# Reading mutations in a minibinder against an arsenate reductase family protein

The target, an arsenate reductase family protein from Vampirovibrio: MTLRFYGKKNCVTCQKAKAFLESQNVAFEELPIETQPPTAEILARLVDEANVKASLNSRSAIYKAKNLGQNLPDKSTALQLMLTDPNLIKRPVIMNDQGALYQGFDEASLKAFLRQS

The starting binder, 75 residues long: GGGPVKYLTLDTAERILKDILREINEIPEDDIEENADQIEAFLKNNADKLDPKKAAEVKALLAEVRAKLEARKAA

Here is the predicted structure of the unmutated complex.
Amino acid sequence: MTLRFYGKKNCVTCQKAKAFLESQNVAFEELPIETQPPTAEILARLVDEANVKASLNSRSAIYKAKNLGQNLPDKSTALQLMLTDPNLIKRPVIMNDQGALYQGFDEASLKAFLRQS
Amino acid sequence: GGGPVKYLTLDTAERILKDILREINEIPEDDIEENADQIEAFLKNNADKLDPKKAAEVKALLAEVRAKLEARKAA
Repeated sequence: MTLRFYGKKNCVTCQKAKAFLESQNVAFEELPIETQPPTAEILARLVDEANVKASLNSRSAIYKAKNLGQNLPDKSTALQLMLTDPNLIKRPVIMNDQGALYQGFDEASLKAFLRQS
Repeated sequence: GGGPVKYLTLDTAERILKDILREINEIPEDDIEENADQIEAFLKNNADKLDPKKAAEVKALLAEVRAKLEARKAA
């Protein structure tokens, strides 16, 4: 099984996640999120309508420019913004062969994701 | 939660900072800031566990990245 890994080469969280996957002998195909982002269909499954903020990169220029911290978008608006500017997508995004999705990096939760996959 | 030290090392932090320096005018400013802040936090939170000579080298690279970012913003 080979995971799809949407990230950036100069991203600390992405490097931690990759080092963990390598330590678990898990193969992954790395895709640069800025030029090969998740599709609209993948993003629609990733973003939780009840917790849109969890999928947003709060450090992104668009998050700051639109003051999304105090003007949090609904899911539809967030997806549109992510498609326009992939830097709004919290990194990394990881998808298994069955289409299950994981975002960010925490050792315990990513380990659990690997077991349930 | 608490990402273990074994998943980020001084060697990896150094590589990321050098990659940023090489591409300083091509990387979005917010990405540079994010990585710099995370590496700074890593250095501060693990100071007692890190080799001090290598940590000083990484701190120097971090300072260079921040200086070049500020110069880019001023242009």

The site spans the target's K8–K16 stretch, a patch around F20, F105 and E107, and a basic area including R59 and R91. The binder meets it with two helices and an N-terminal loop. Every structure and binding outcome here is computed, not measured.

## D30S and E34Q

Q: Would D30S with E34Q leave the binder binding any differently from the starting design?

A: No, predicted binding is essentially unchanged. In the binder's second helix, S30 trades hydrogen bonds to target A61 and N87 for contact with S60. Q34 still rests against target R59 but loses the R91 salt bridge. Those bonds seem dispensable, unless the mutations offset each other. Neither is kept.

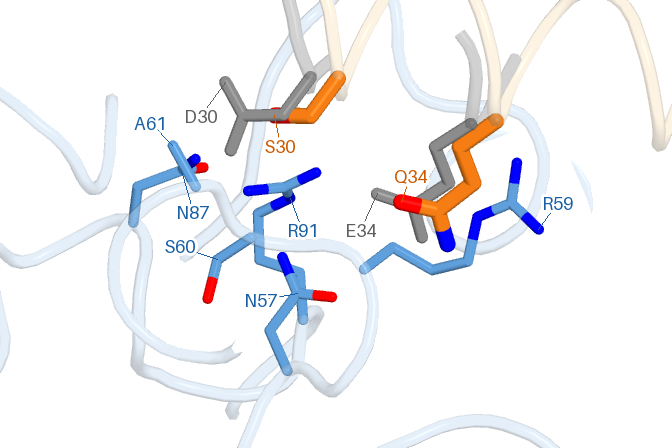
D30S and E34Q near target R59, S60 and R91, with old side chains gray, new ones orange and target residues blue. In every panel, a dashed line is a polar contact in that particular model; only those that persist from model to model count as bonds in the text.

## I27E

Q: If we introduce I27E, should we expect the binder to improve?

A: Yes, improvement is expected. Between the binder's helices, I27 only grazes target N10, whereas E27 forms a salt bridge with target K8. An acid apparently suits this lysine-rich loop. This mutant becomes the best design so far.

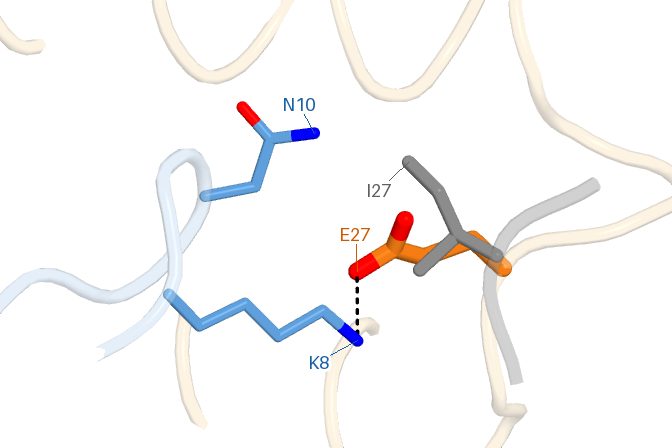
I27E beside target K8 and N10.

## K6R and D31S

Q: I need a binder at least as good as the best design so far. Does K6R with D31S clear that bar?

A: No, its predicted binding falls short. Binder R6 preserves the salt bridge to target E107, but S31, in the second helix, loses those to target K8 and R91. The missing charge is the likelier cause, though it is not tested alone.

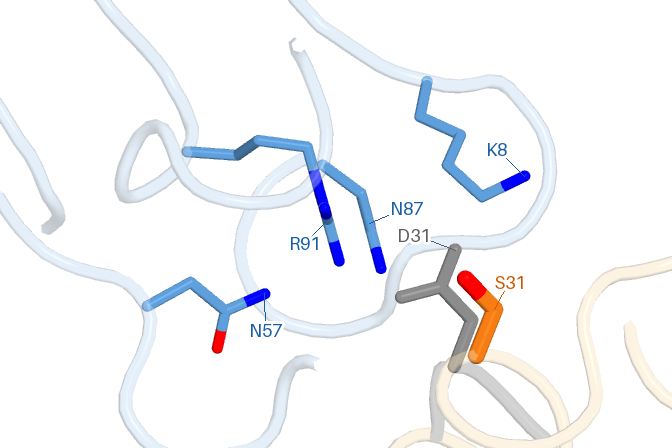
D31S near target K8, N87 and R91.

## E29A

Q: Is E29A a good idea or a bad idea for binding?

A: Neither, really: modelled binding holds steady. Neither side chain at this second-helix position makes lasting contact with the target, which probably explains the indifference. The binder keeps E29.

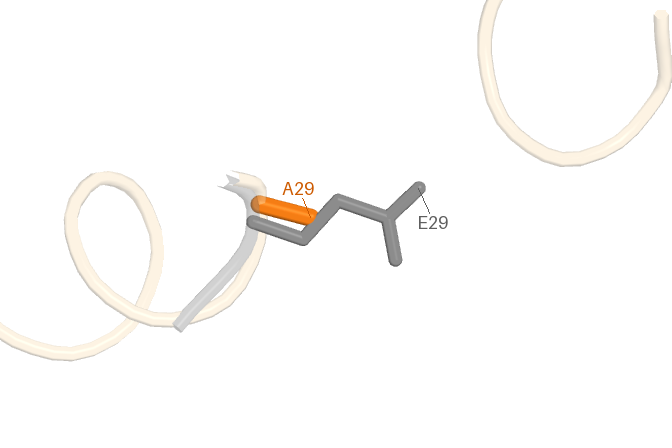
E29A, with no target residue close enough to draw.

## E33F

Q: Does the E33F mutant bind less well than the best design so far?

A: Yes, far less well in the prediction, which finds no reliable docking. Binder E33, in the second helix, pairs with target K64. Phenylalanine cannot make that salt bridge, and its bulk may also interfere.

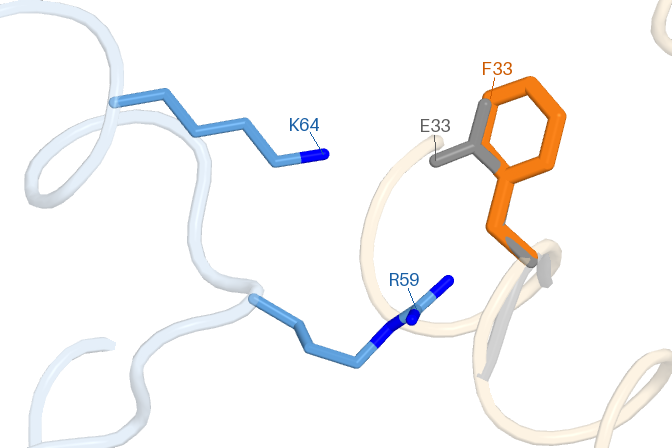
E33F overlaid on the earlier pose, near target R59 and K64.

## R15Q and I16Y

Q: Honestly, is R15Q with I16Y bad news for binding?

A: Yes, predicted binding suffers badly, and the binder's placement becomes uncertain. In its first helix, R15 hydrogen-bonds to target Q15, while I16 nestles against target V12 and Q15. Tyrosine may be too large there, but either mutation could be responsible.

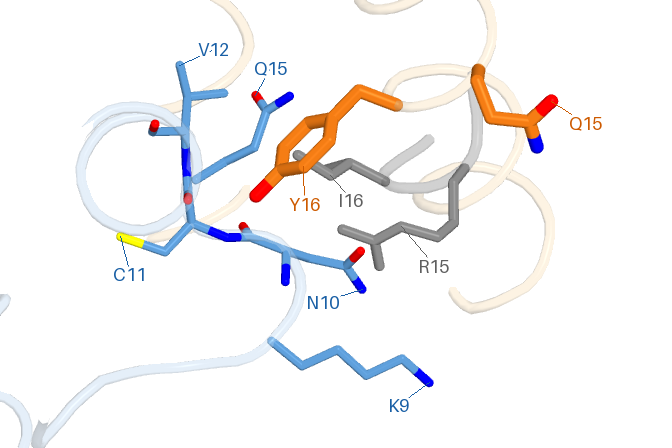
R15Q and I16Y near target N10, V12 and Q15.

## R15M and D19N

Q: Would R15M with D19N make the binder bind any differently from the best design so far?

A: Yes, more strongly, the model predicts. Binder M15 gives up the hydrogen bond to target Q15, while N19, a turn along the helix, turns a glancing contact with target N10 into a hydrogen bond. That bond may help, as may removing a positive charge near target K9. Both mutations carry forward.

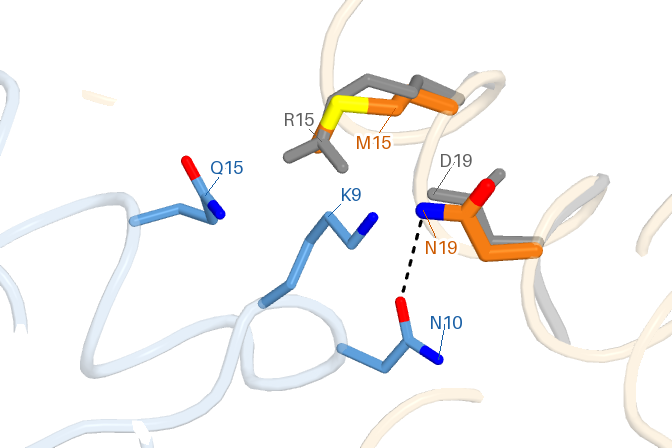
R15M and D19N beside target K9, N10 and Q15.

## Y7E and E23D

Q: Should we expect an improvement from Y7E with E23D?

A: No, expect a steep decline. The binder's loop residue Y7 lies against target K16, A19, F20, F105 and E107, and hydrogen-bonds to E107. E7 holds none of these, and neighboring binder K6 and L8 lose contacts too. D23 gives up only a faint touch on target N10, so the missing ring probably matters more.

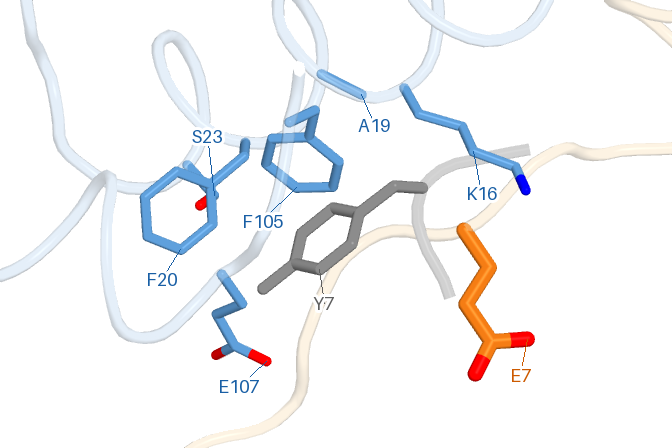
Y7E near target A19, F20, F105 and E107.

## K6R and D30H

Q: Does K6R with D30H at least match the best design so far?

A: No, it is predicted to fall short. This time binder R6 loses the salt bridge to target E107. H30 leans on target R59 and S60 without aspartate's hydrogen bonds to A61 and N87. Either change could explain the drop.

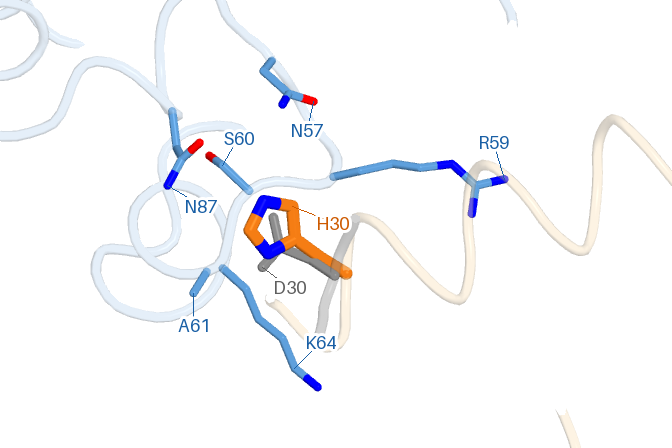
D30H near target R59, S60, A61 and N87.

## D30Q and D31F

Q: D30Q with D31F: good idea or bad idea for binding?

A: Bad idea: computed binding drops sharply, with no dependable arrangement of the complex. The pair removes two binder acids, including the one bridging target K8 and R91. A nonpolar ring seems a poor partner for those charges, though Q30 may contribute.

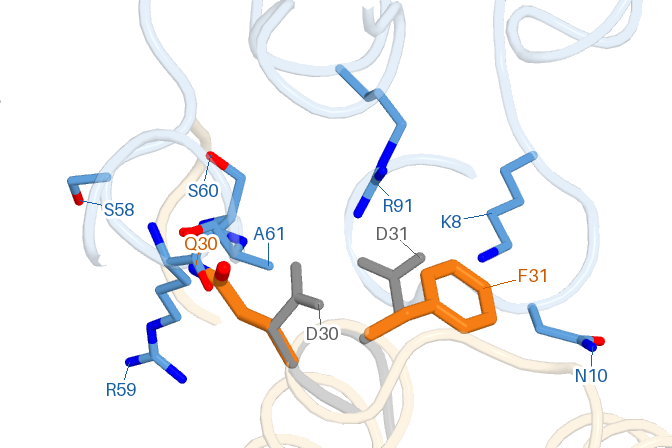
D30Q and D31F overlaid on the earlier pose, near target K8, R59 and R91.

## D30G and Q38M

Q: Does D30G with Q38M bind less well than the best design so far?

A: No, it is predicted to bind far better. Binder G30 sheds aspartate's hydrogen bonds, while binder P28 and D31 gain contact with target N87. M38, like glutamine before it, sits against target V12. Glycine may allow a closer fit, and methionine may better suit the nonpolar valine, but their effects are not separated. Both carry forward.

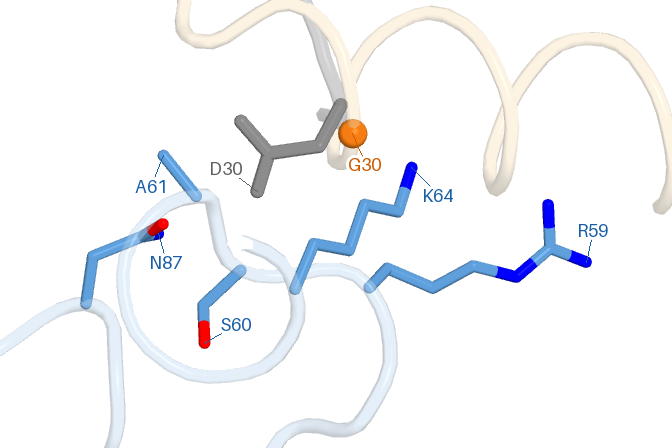
D30G near target R59, A61 and N87.

## L8E and I16V

Q: Frankly, is L8E with I16V bad news for binding?

A: Yes, modelled binding suffers heavily, and no convincing docking emerges. Binder L8 and I16 both cover target V12. Charging one and shortening the other plausibly breaks up this hydrophobic cluster.

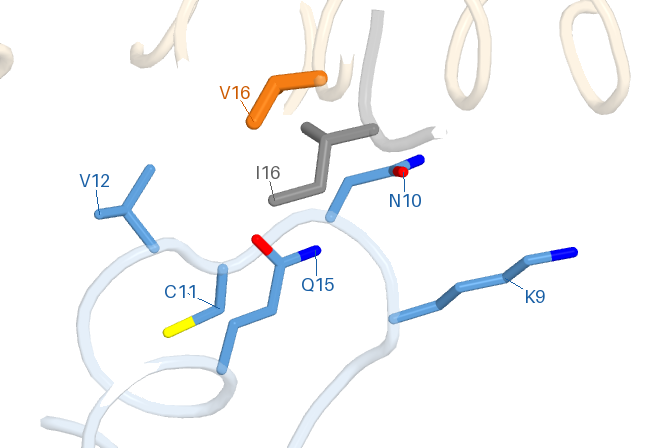
I16V near target N10, V12 and Q15.

## D31Y and I39W

Q: Would D31Y with I39W change binding relative to the best design so far?

A: Yes, binding is predicted to be much weaker, with the binder's position unresolved. Y31 cannot reproduce the salt bridges to target K8 and R91, and W39 puts a large ring where isoleucine meets target V12. Lost charge, crowding or both could be responsible.

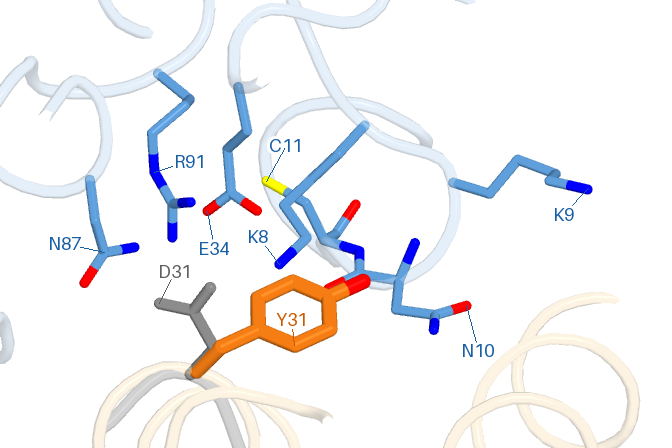
D31Y overlaid on the earlier pose, near target K8, N87 and R91.

## E34Y and N35T

Q: If we introduce E34Y and N35T, should the binder improve?

A: No, expect a large decline. Binder Y34 still touches target R59 but loses the R91 salt bridge. T35 keeps asparagine's hydrogen bond to the target's N10 backbone but loses both the bond and the packing at V12. The binder's L8 and E33 also lose contacts. Since the E34Q mutant tolerated losing the R91 bridge, the shortened residue 35 or tyrosine's bulk looks more suspect.

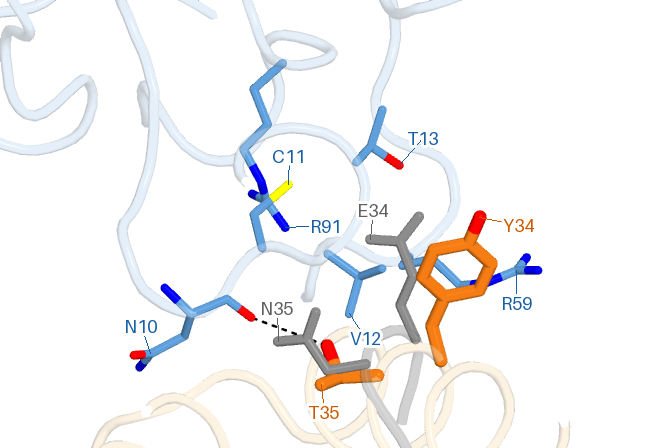
E34Y and N35T near target N10, V12, R59 and R91.

## I39P

Q: I want to match or beat the best design so far. Does I39P manage that?

A: No, it falls far short in the prediction, without a trustworthy bound position. Binder I39 presses against target V12 from the second helix. Proline lacks a backbone NH, so it probably distorts the helix as well as removing that packing.

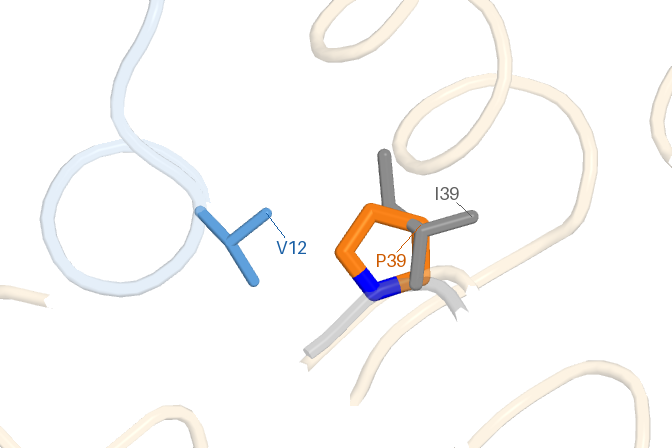
I39P overlaid on the earlier pose, beside target V12.

## T12E and M38Q

Q: Are T12E and M38Q together a good idea or a bad one?

A: A bad one: predicted binding plunges, and the binder docks differently. Its residue 12 leaves target Q15 for A65 and a salt bridge with K66, while residue 38 leaves target V12 for A61 and N87. Earlier designs held the original site with Q38, so E12 may drive the move.

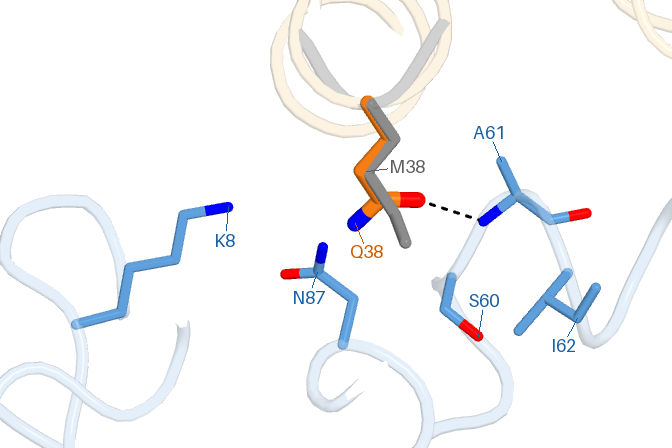
M38Q near target A61 and N87, with the old binder overlaid on the new pose.

## I20Q and G30Y

Q: Does I20Q with G30Y bind less well than the best design so far?

A: Yes, much less well, by prediction. In the first helix, binder Q20 only brushes target N10, where isoleucine sat snugly. Y30 meets target R59 and S60, but binder E27 loses its bridge to target K8, and binder P28 and D31 lose their contacts with N87. The ring may prop the surfaces apart, though Q20 could share the blame.

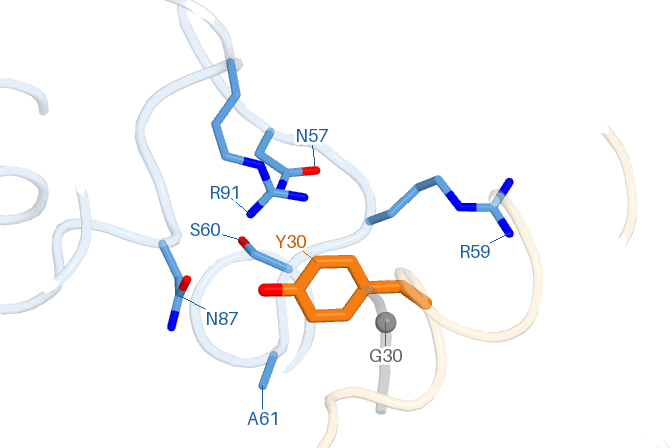
G30Y near target R59, S60 and N87.

## What this target wants

The best design overall carries R15M, D19N, I27E, D30G and Q38M, and is predicted to bind far better than the start, with a confidently modelled interface.

Its sequence: GGGPVKYLTLDTAEMILKNILREINEEPEGDIEENADMIEAFLKNNADKLDPKKAAEVKALLAEVRAKLEARKAA

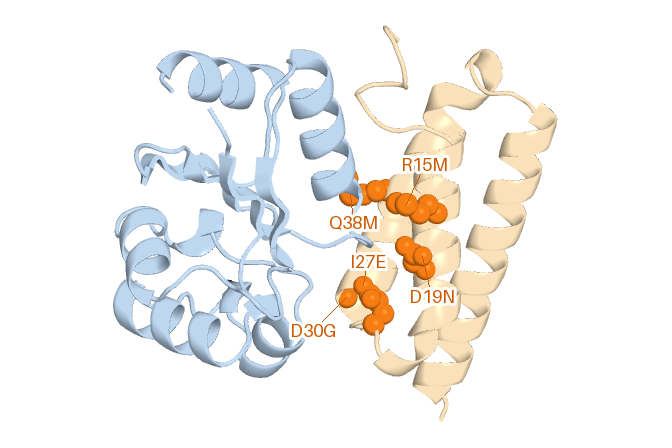
The final complex, with the target pale blue, the binder pale orange and side chains that differ from the start as orange spheres.

The predictions favor nonpolar cover for target V12, supplied by binder L8, I16, M38 and I39, and an aromatic Y7 against target F20 and F105. They favor acids at binder positions 27, 31 and 33, facing target K8, R91 and K64. Asparagines at binder positions 19 and 35 supply hydrogen bonds around target N10, and position 30 appears best kept small.

They disfavor bulky rings in place of the binder's interface acids, added charge at positions 7, 8 and 12, and proline at 39. Most mutations were tested in pairs, so the evidence for individual positions is firmest at 27, 33 and 39.